Substitutions in a minibinder against a Staphylococcus NAD(P)H-dependent oxidoreductase

The chosen site on this Staphylococcus NAD(P)H-dependent oxidoreductase poses a twofold chemical problem. A β-strand offers backbone groups for hydrogen bonding, while its side chains and the neighbouring helices form a largely nonpolar surface to be covered. All structures and effects on binding described here come from computation, and none has been measured.

Target sequence: NISLTLPHGYHSQITEQQMELIESIHSSDTLIFIYPLYWFNMTPIMKSFIDQVFWPEYAFSFKEKQYFKKGLWKNKKAIIVYTQGGPEIFHKLNKRLGYQVLKYPLHLSGIYNIKTYHLDNLNRSKQQRYKITKRINNMAHQIAKQV

Starting binder: MSKKLSEELEKVLKILIKRVSDPSSKLDGIVIVESKSGKFFVVATVSKDDDDVIEELRKLVPSGELKVIKLN

The predicted pose of the binder on its target:
């Protein structure tokens, strides 16, 4: 179901699934996002998560007039891990769009403590697989240490 | 965070990042929600082909601290 429920007011009702996800986040300190880049963007299912969970009056408030004060998740931290077939320098030349599309919803929700990790060059030959595993292990260690 | 809980999260991250990086996997969107007590929840898009990953994760953490929510 991709029924878009982004309200122009507060008439849409939160589903049981949405509320469960929102409650899990309310009880958390850190959100860790892991997704491959699809066409310089997050995946459709990651977008579905954002649409359903970053909900008005739970993640941010329309009652607050000042943009940087709208966020209701101010004390949370985000860690973003994205994967890509090609090199990260190409992603950087495109202004890291695959990260920015998630950064902006996080900022609106009051989450400014964001760290990113990339796992790039996944289209390389078998001989690079050992190095990829080592990169994954190092990345997982770094992330776990900081939460 | 306790060293035990950090080690559990590290093992979970190794599994999940590796699976997302695998082009044959349909696991293409994961959110982990970590609490101040070191408990964490996994919100994942999972297909039938990734049920073995979820079983592996359940063995690594106490059942009350691992929650899988499937998005459609």
């Amino acid at each position: 179901n991709i029924s878009l429920t982004l309200p122009h007011g507060y008439h849409s009702q939160i589903t049981e699934q949405q509320m469960e996800l929102i409650e899990s986040i309310h009880s958390s300190d850190t959100l860790i996002f892991i997704y491959p880049l699809y066409w310089f963007n997050m995946t459709p299912i990651m977008k579905s998560f954002i649409d359903q969970v970053f909900w008005p009056e739970y993640a941010f408030s329309f009652k607050e007039k000042q943009y940087f004060k709208k966020g209701l998740w101010k004390n949370k931290k985000a860690i973003i891990v994205y994967t890509q077939g090609g090199p990260e320098i190409f992603h950087k030349l495109n202004k890291r769009l695959g990260y920015q599309v998630l950064k902006y919803p996080l900022h609106l929700s009051g989450i400014y403590n964001i760290k990113t990790y990339h796992l790039d060059n996944l289209n390389r030959s078998k001989q690079q697989r050992y190095k990829i595993t080592k990169r994954i292990n190092n990345m997982a260690h770094q992330i776990a240490k900081q939460v | 965070m306790s060293k035990k809980l950090s080690e559990e999260l590290e093992k979970v991250l190794k599994i999940l990042i590796k699976r997302v990086s695998d082009p044959s996997s349909k696991l293409d969107g994961i959110v982990i929600v970590e609490s101040k007590s070191g408990k964490f929840f996994v919100v994942a898009t999972v297909s039938k082909d990734d049920d073995d990953v979820i079983e592996e994760l359940r063995k690594l953490v106490p059942s009350g601290e691992l929650k899988v929510i499937k998005l459609n």

The 72-residue binder initially lays its first helix across the target's Ile32, Ile34 and C-terminal helix, and pairs its first strand with the target strand. Each mutant is compared with the parent sequence, the best design up to that point, and a substitution is kept only if it improves the prediction.

V20I, in the binder's helix, is predicted to be neutral. Isoleucine rests against the target's Ile34, Tyr35 and Pro36 just as valine does, so the extra carbon reaches no new partner.

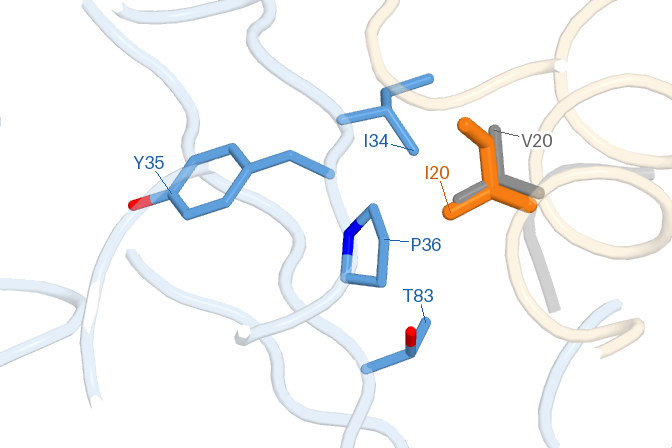
V20I near target Ile34, Tyr35 and Pro36, with the old side chain gray, the new one orange and target residues blue. Dashes in these pictures mark polar contacts in a single prediction; only those that persist from model to model count as bonds in the text.

L16V, one helical turn earlier, leaves the prediction essentially unchanged. Leucine only grazes target Ile34 and valine sits more firmly against it, but binder Lys14 loses contact with target Ala140. The two effects may cancel.

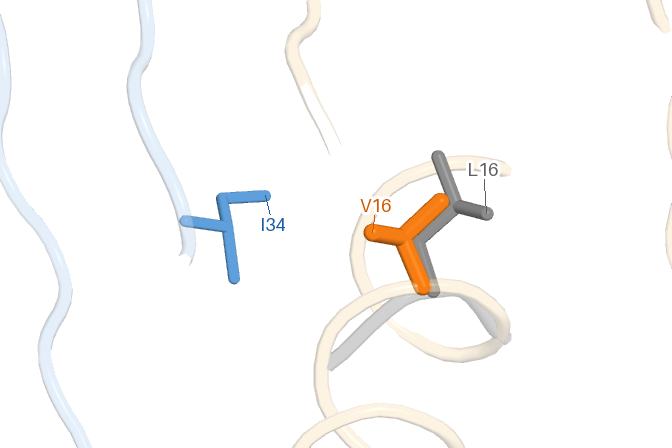
L16V beside target Ile34.

I30A, in the first strand, comes out level with the parent sequence. Alanine gives up side-chain contact with target Ile34 yet keeps the backbone hydrogen bonding to it, which suggests that the main chain matters more here.

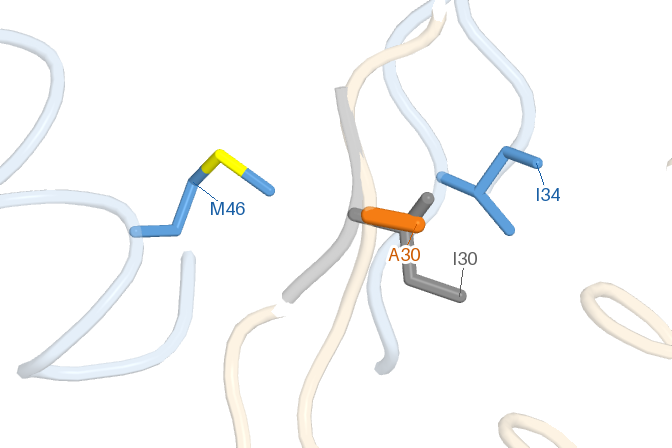
I30A with target Ile34 and Met46.

The third-strand substitution K67R is predicted to make no appreciable difference. Both side chains are positively charged, and arginine preserves lysine's salt bridge to target Glu20.

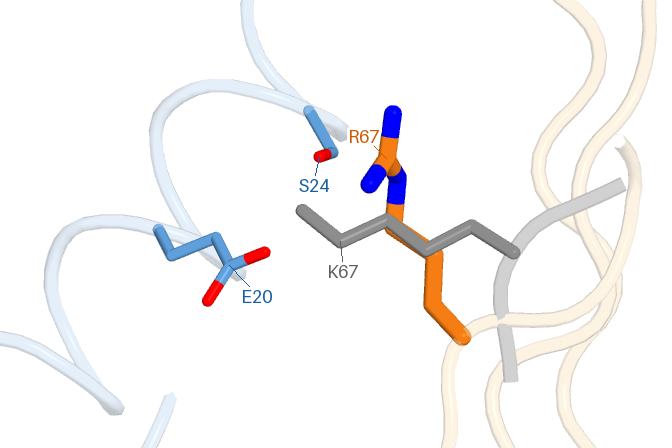
K67R with target Glu20 and Ser24.

For K14M, in the helix, the predicted effect is neutral. Methionine lies against target Asn137 and Ala140 as lysine does, so this contact probably depends on the hydrocarbon part of the side chain more than on charge.

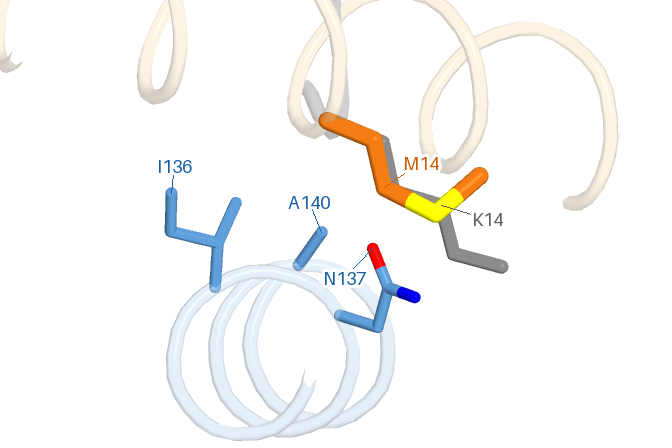
K14M with target Ile136, Asn137 and Ala140.

V33Y comes out neither ahead nor behind, although this part of the first strand changes partners. Valine contacts target Ser24, Ile25 and Leu31. Tyrosine instead lies against target Thr30 and Val147, with its backbone bonded to Asp29 and Thr30, apparently an even exchange.

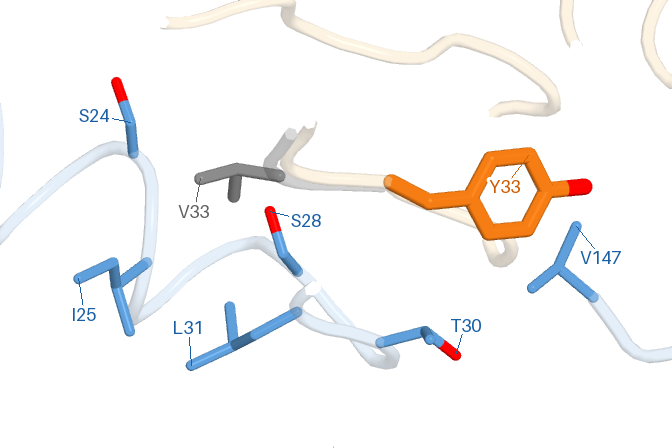
V33Y among target Ser24, Ile25, Thr30, Leu31 and Val147.

K18R is predicted to be neutral. Lysine and arginine each only brush target Ile136, as expected of a helix position on the margin of the interface.

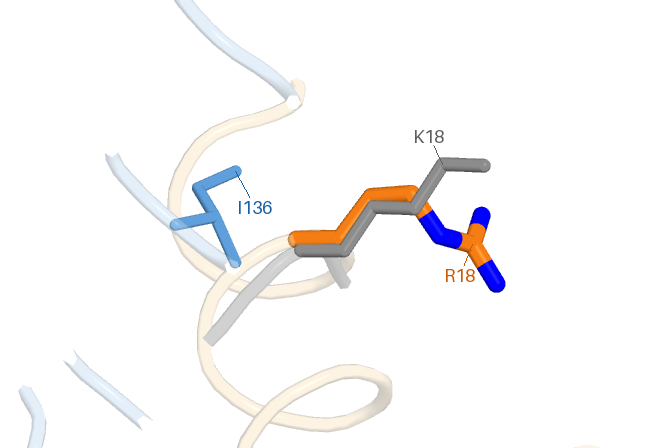
K18R near target Ile136.

F41I, in the second strand, also ties with the parent sequence in the prediction. Phenylalanine has no persistent target contact in this pose, and isoleucine merely skims target Ser24. Binder Leu9 and Leu13 lose contact with target Ile32 at no evident cost.

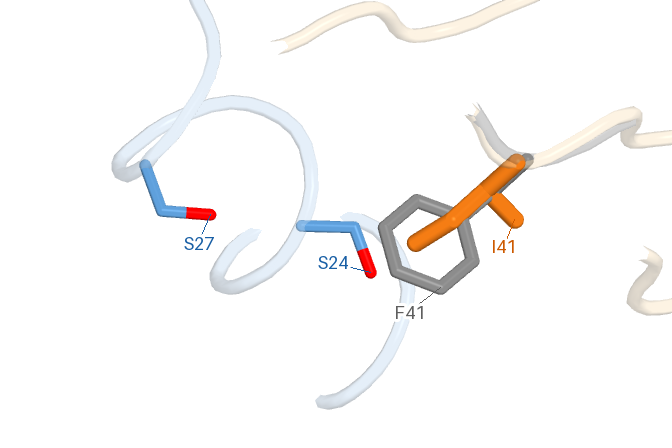
F41I near target Ser24 and Ser27.

With L71I, in the third strand, the prediction holds steady. Isoleucine retains leucine's contact with target Phe49 and adds Ile45, but the extra nonpolar contact brings no discernible benefit.

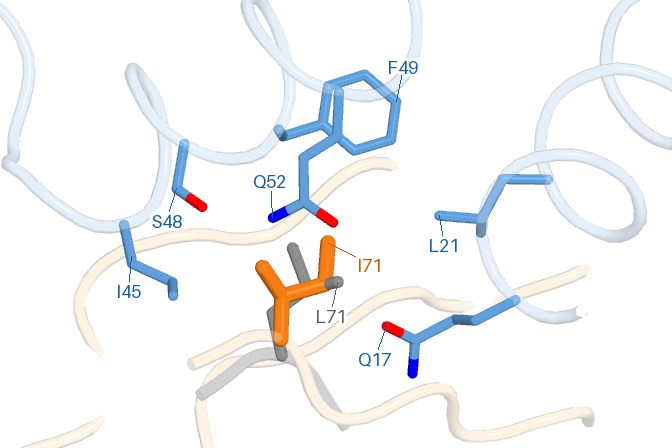
L71I with target Leu21, Ile45 and Phe49.

V20T is predicted to be neutral. Threonine has nearly the shape of valine and meets the same target residues, Ile34, Tyr35 and Pro36, so this spot appears to tolerate a hydroxyl group.

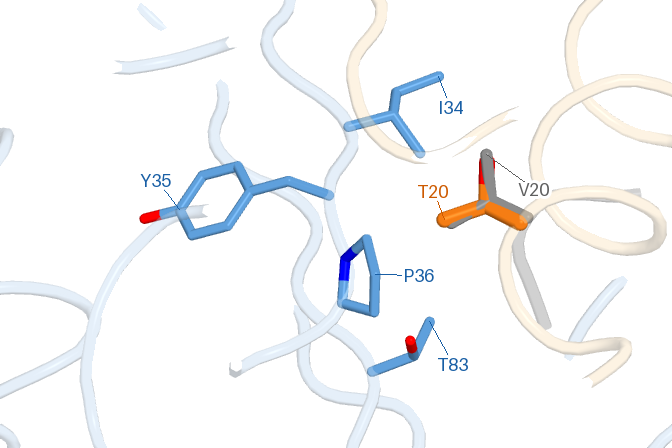
V20T against target Ile34, Tyr35 and Pro36.

V31L, in the first strand, comes out ahead in the prediction and becomes the parent sequence. Valine sits against target Phe33, Met46 and Phe49, whereas leucine contacts target Ile32 and forms backbone hydrogen bonds with it. Binder Ile30 takes over the contact with target Phe33, and binder Phe41 reaches target Ser24. The strand seems to have slipped in register, so the gain may owe more to the new alignment than to leucine's added bulk.

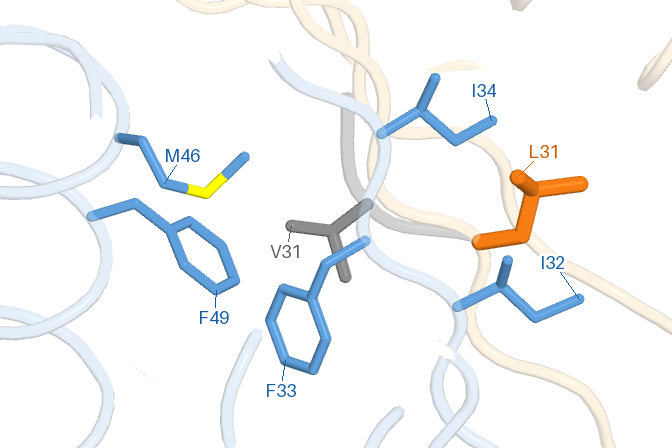
V31L with target Ile32, Phe33, Met46 and Phe49.

V20F is predicted to be strongly deleterious. Phenylalanine touches the same target Ile34, Tyr35 and Pro36 as valine, so the contacts alone do not explain the drop. Since isoleucine and threonine are tolerated in the earlier parent sequence, a plausible reason is that the ring is too large for this spot.

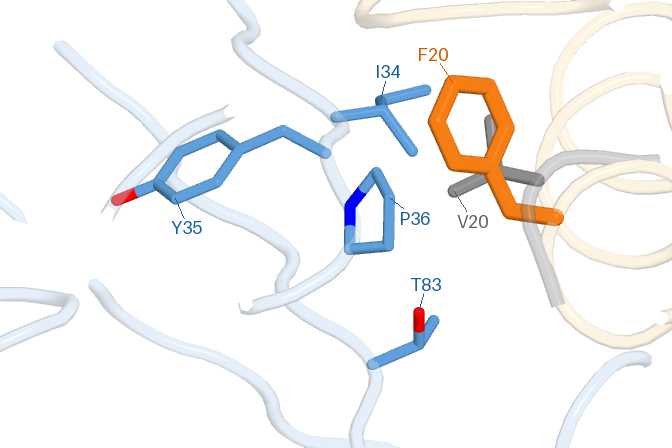
V20F against target Ile34, Tyr35 and Pro36.

K36P, in the loop after the first strand, is predicted to be beneficial and is carried forward with V31L. Lysine is only in glancing contact with target Asp29, and proline has no lasting target partner, but the binder settles into a different pose. Binder Gly38 now bonds to the backbone of target Asp29, binder Leu27 meets target Pro36, and the second strand replaces the first along the target strand. Proline restricts the backbone and lacks an amide hydrogen, so it may act indirectly by disfavoring the earlier pairing.

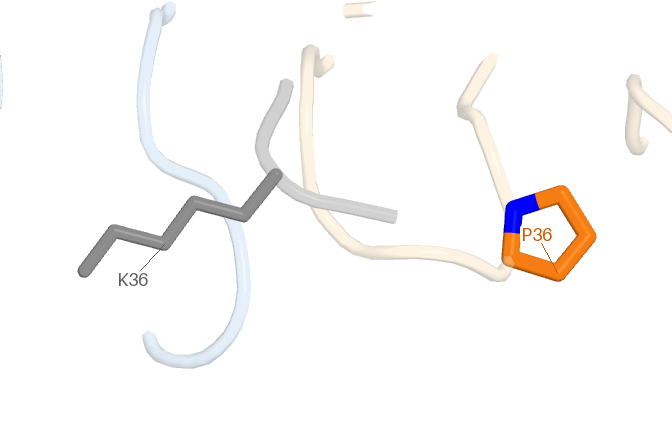
K36P, with the old binder superposed on the new pose and no target residue near enough to draw.

V43Q comes out level in the prediction. In the new pose, this second-strand valine bonds to the backbone of target Ile32 and Ile34 and nestles against Phe33, Met46 and Phe49. Glutamine keeps the backbone bonds but, of the side-chain contacts, only Phe49. The pairing may be enough to carry a polar residue here.

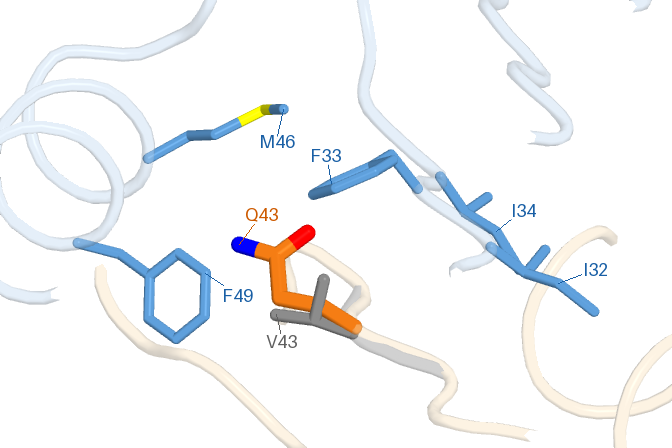
V43Q with target Ile32, Phe33, Ile34, Met46 and Phe49.

E34I, in the first strand, falls behind the parent sequence in the prediction. Glutamate hardly reaches target Ser24, while isoleucine contacts target Thr30, Ile32 and Val147 and bonds to the backbone of Asp29 and Thr30. The pose shifts, however, and binder Leu27 and Ile30 lose target Pro36 and Ile45, respectively. The nonpolar side chain seems to draw the first strand back into a less favorable pairing.

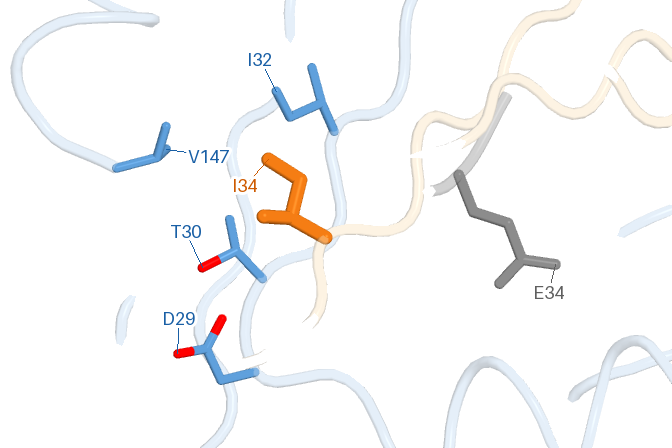
E34I with target Asp29, Thr30, Ile32 and Val147, the old binder superposed on the new pose.

The adjacent S35D is predicted to be deleterious. Serine makes no regular target contact, whereas aspartate forms a backbone hydrogen bond with target Asp29 and brings a like charge close to it. The pose changes and binder Gly38 loses its backbone bond to that residue. Both charge repulsion and the disturbed pairing may contribute.

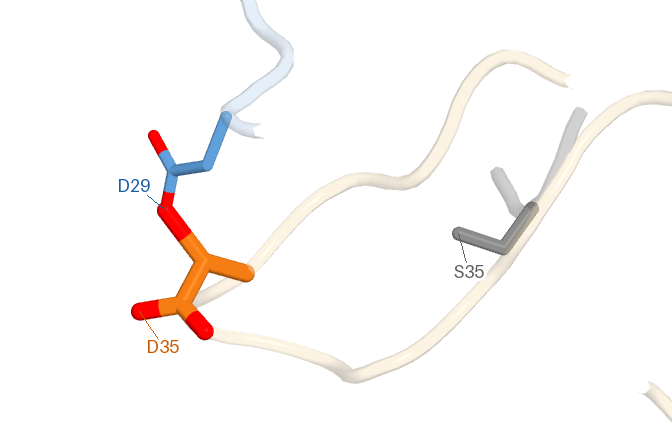
S35D beside target Asp29, the old binder superposed on the new pose.

F41M comes out behind in the prediction. In the current parent sequence, phenylalanine lies among target Ser24, Ile25, Leu31 and Phe49, and its backbone pairs with Thr30 and Ile32. Methionine retains only the Ser24 contact. The ring, dispensable in the starting pose, now appears to anchor the second strand in a way a flexible chain cannot.

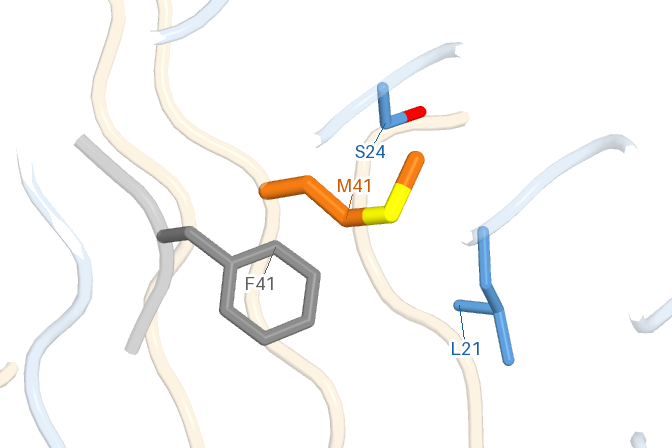
F41M with target Leu21 and Ser24, the old binder superposed on the new pose.

V33I has a neutral predicted effect. With the first strand displaced, neither valine nor isoleucine makes sustained contact with the target, so the added carbon has little to act on.

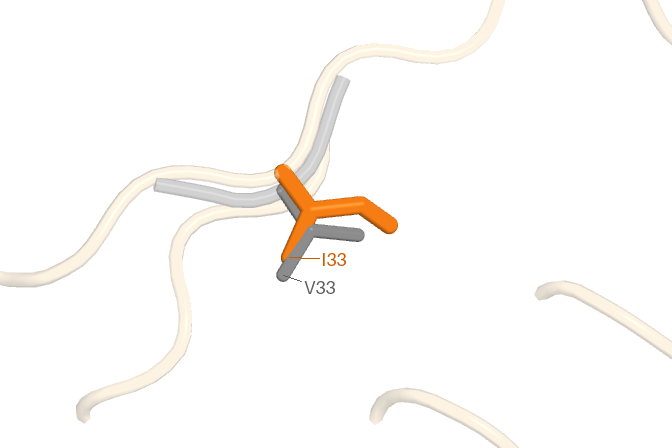
V33I, with no target residue near enough to draw.

F41S is predicted to be deleterious. The small, polar serine keeps none of phenylalanine's side-chain contacts or backbone bonds to the target. As with methionine, losing the ring appears to loosen the strand pairing too.

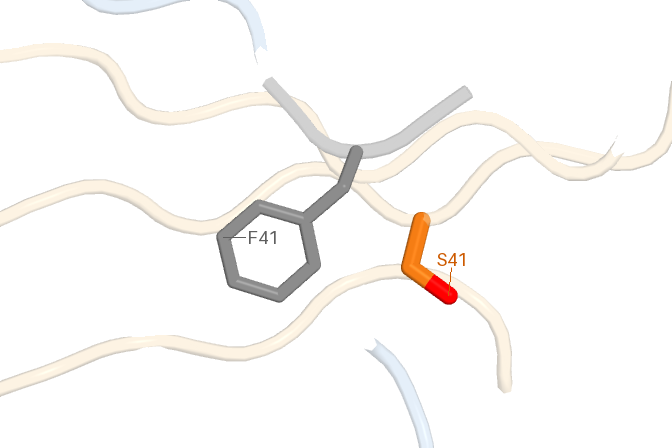
F41S, with the old binder superposed on the new pose and no target residue near enough to draw.

The best design combines V31L and K36P. It comes out far ahead of the starting binder in the prediction, and its interface is modelled with confidence. Neither substituted residue is among its main target contacts, which suggests that both act through the way the binder sits.

Final binder: MSKKLSEELEKVLKILIKRVSDPSSKLDGILIVESPSGKFFVVATVSKDDDDVIEELRKLVPSGELKVIKLN

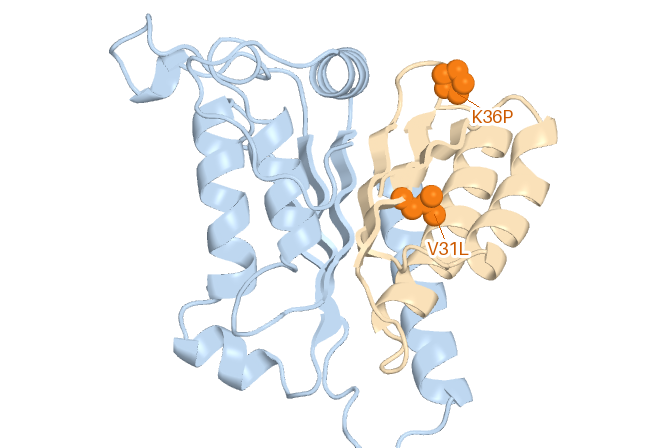
The whole final complex, with the target pale blue, the binder pale orange and the side chains that differ from the start as orange spheres.

The predictions favor a binder that pairs with the target backbone from Asp29 to Ile34, here through binder Gly38, Lys39, Phe41, Val43 and Thr45. In this pose, binder position 41 is best served by phenylalanine, which covers target Ile25, Leu31 and Phe49, while position 43 accepts valine or glutamine. Along the binder's helix, aliphatic Leu9, Leu13 and Ile17 cover target Ile32, Ile34 and the C-terminal helix, and Glu10 hydrogen-bonds to target His141, although these positions are not varied. Binder position 20 suits a compact, β-branched side chain against target Ile34, Tyr35 and Pro36, and leucine at 31 with proline at 36 accompanies the preferred pose.

The predictions disfavor a large ring at binder position 20, methionine or serine at 41, isoleucine at 34 and an acidic side chain at 35, near target Asp29. More generally, they favor preserving the pairing of the second strand over adding local contacts that pull the binder into another alignment.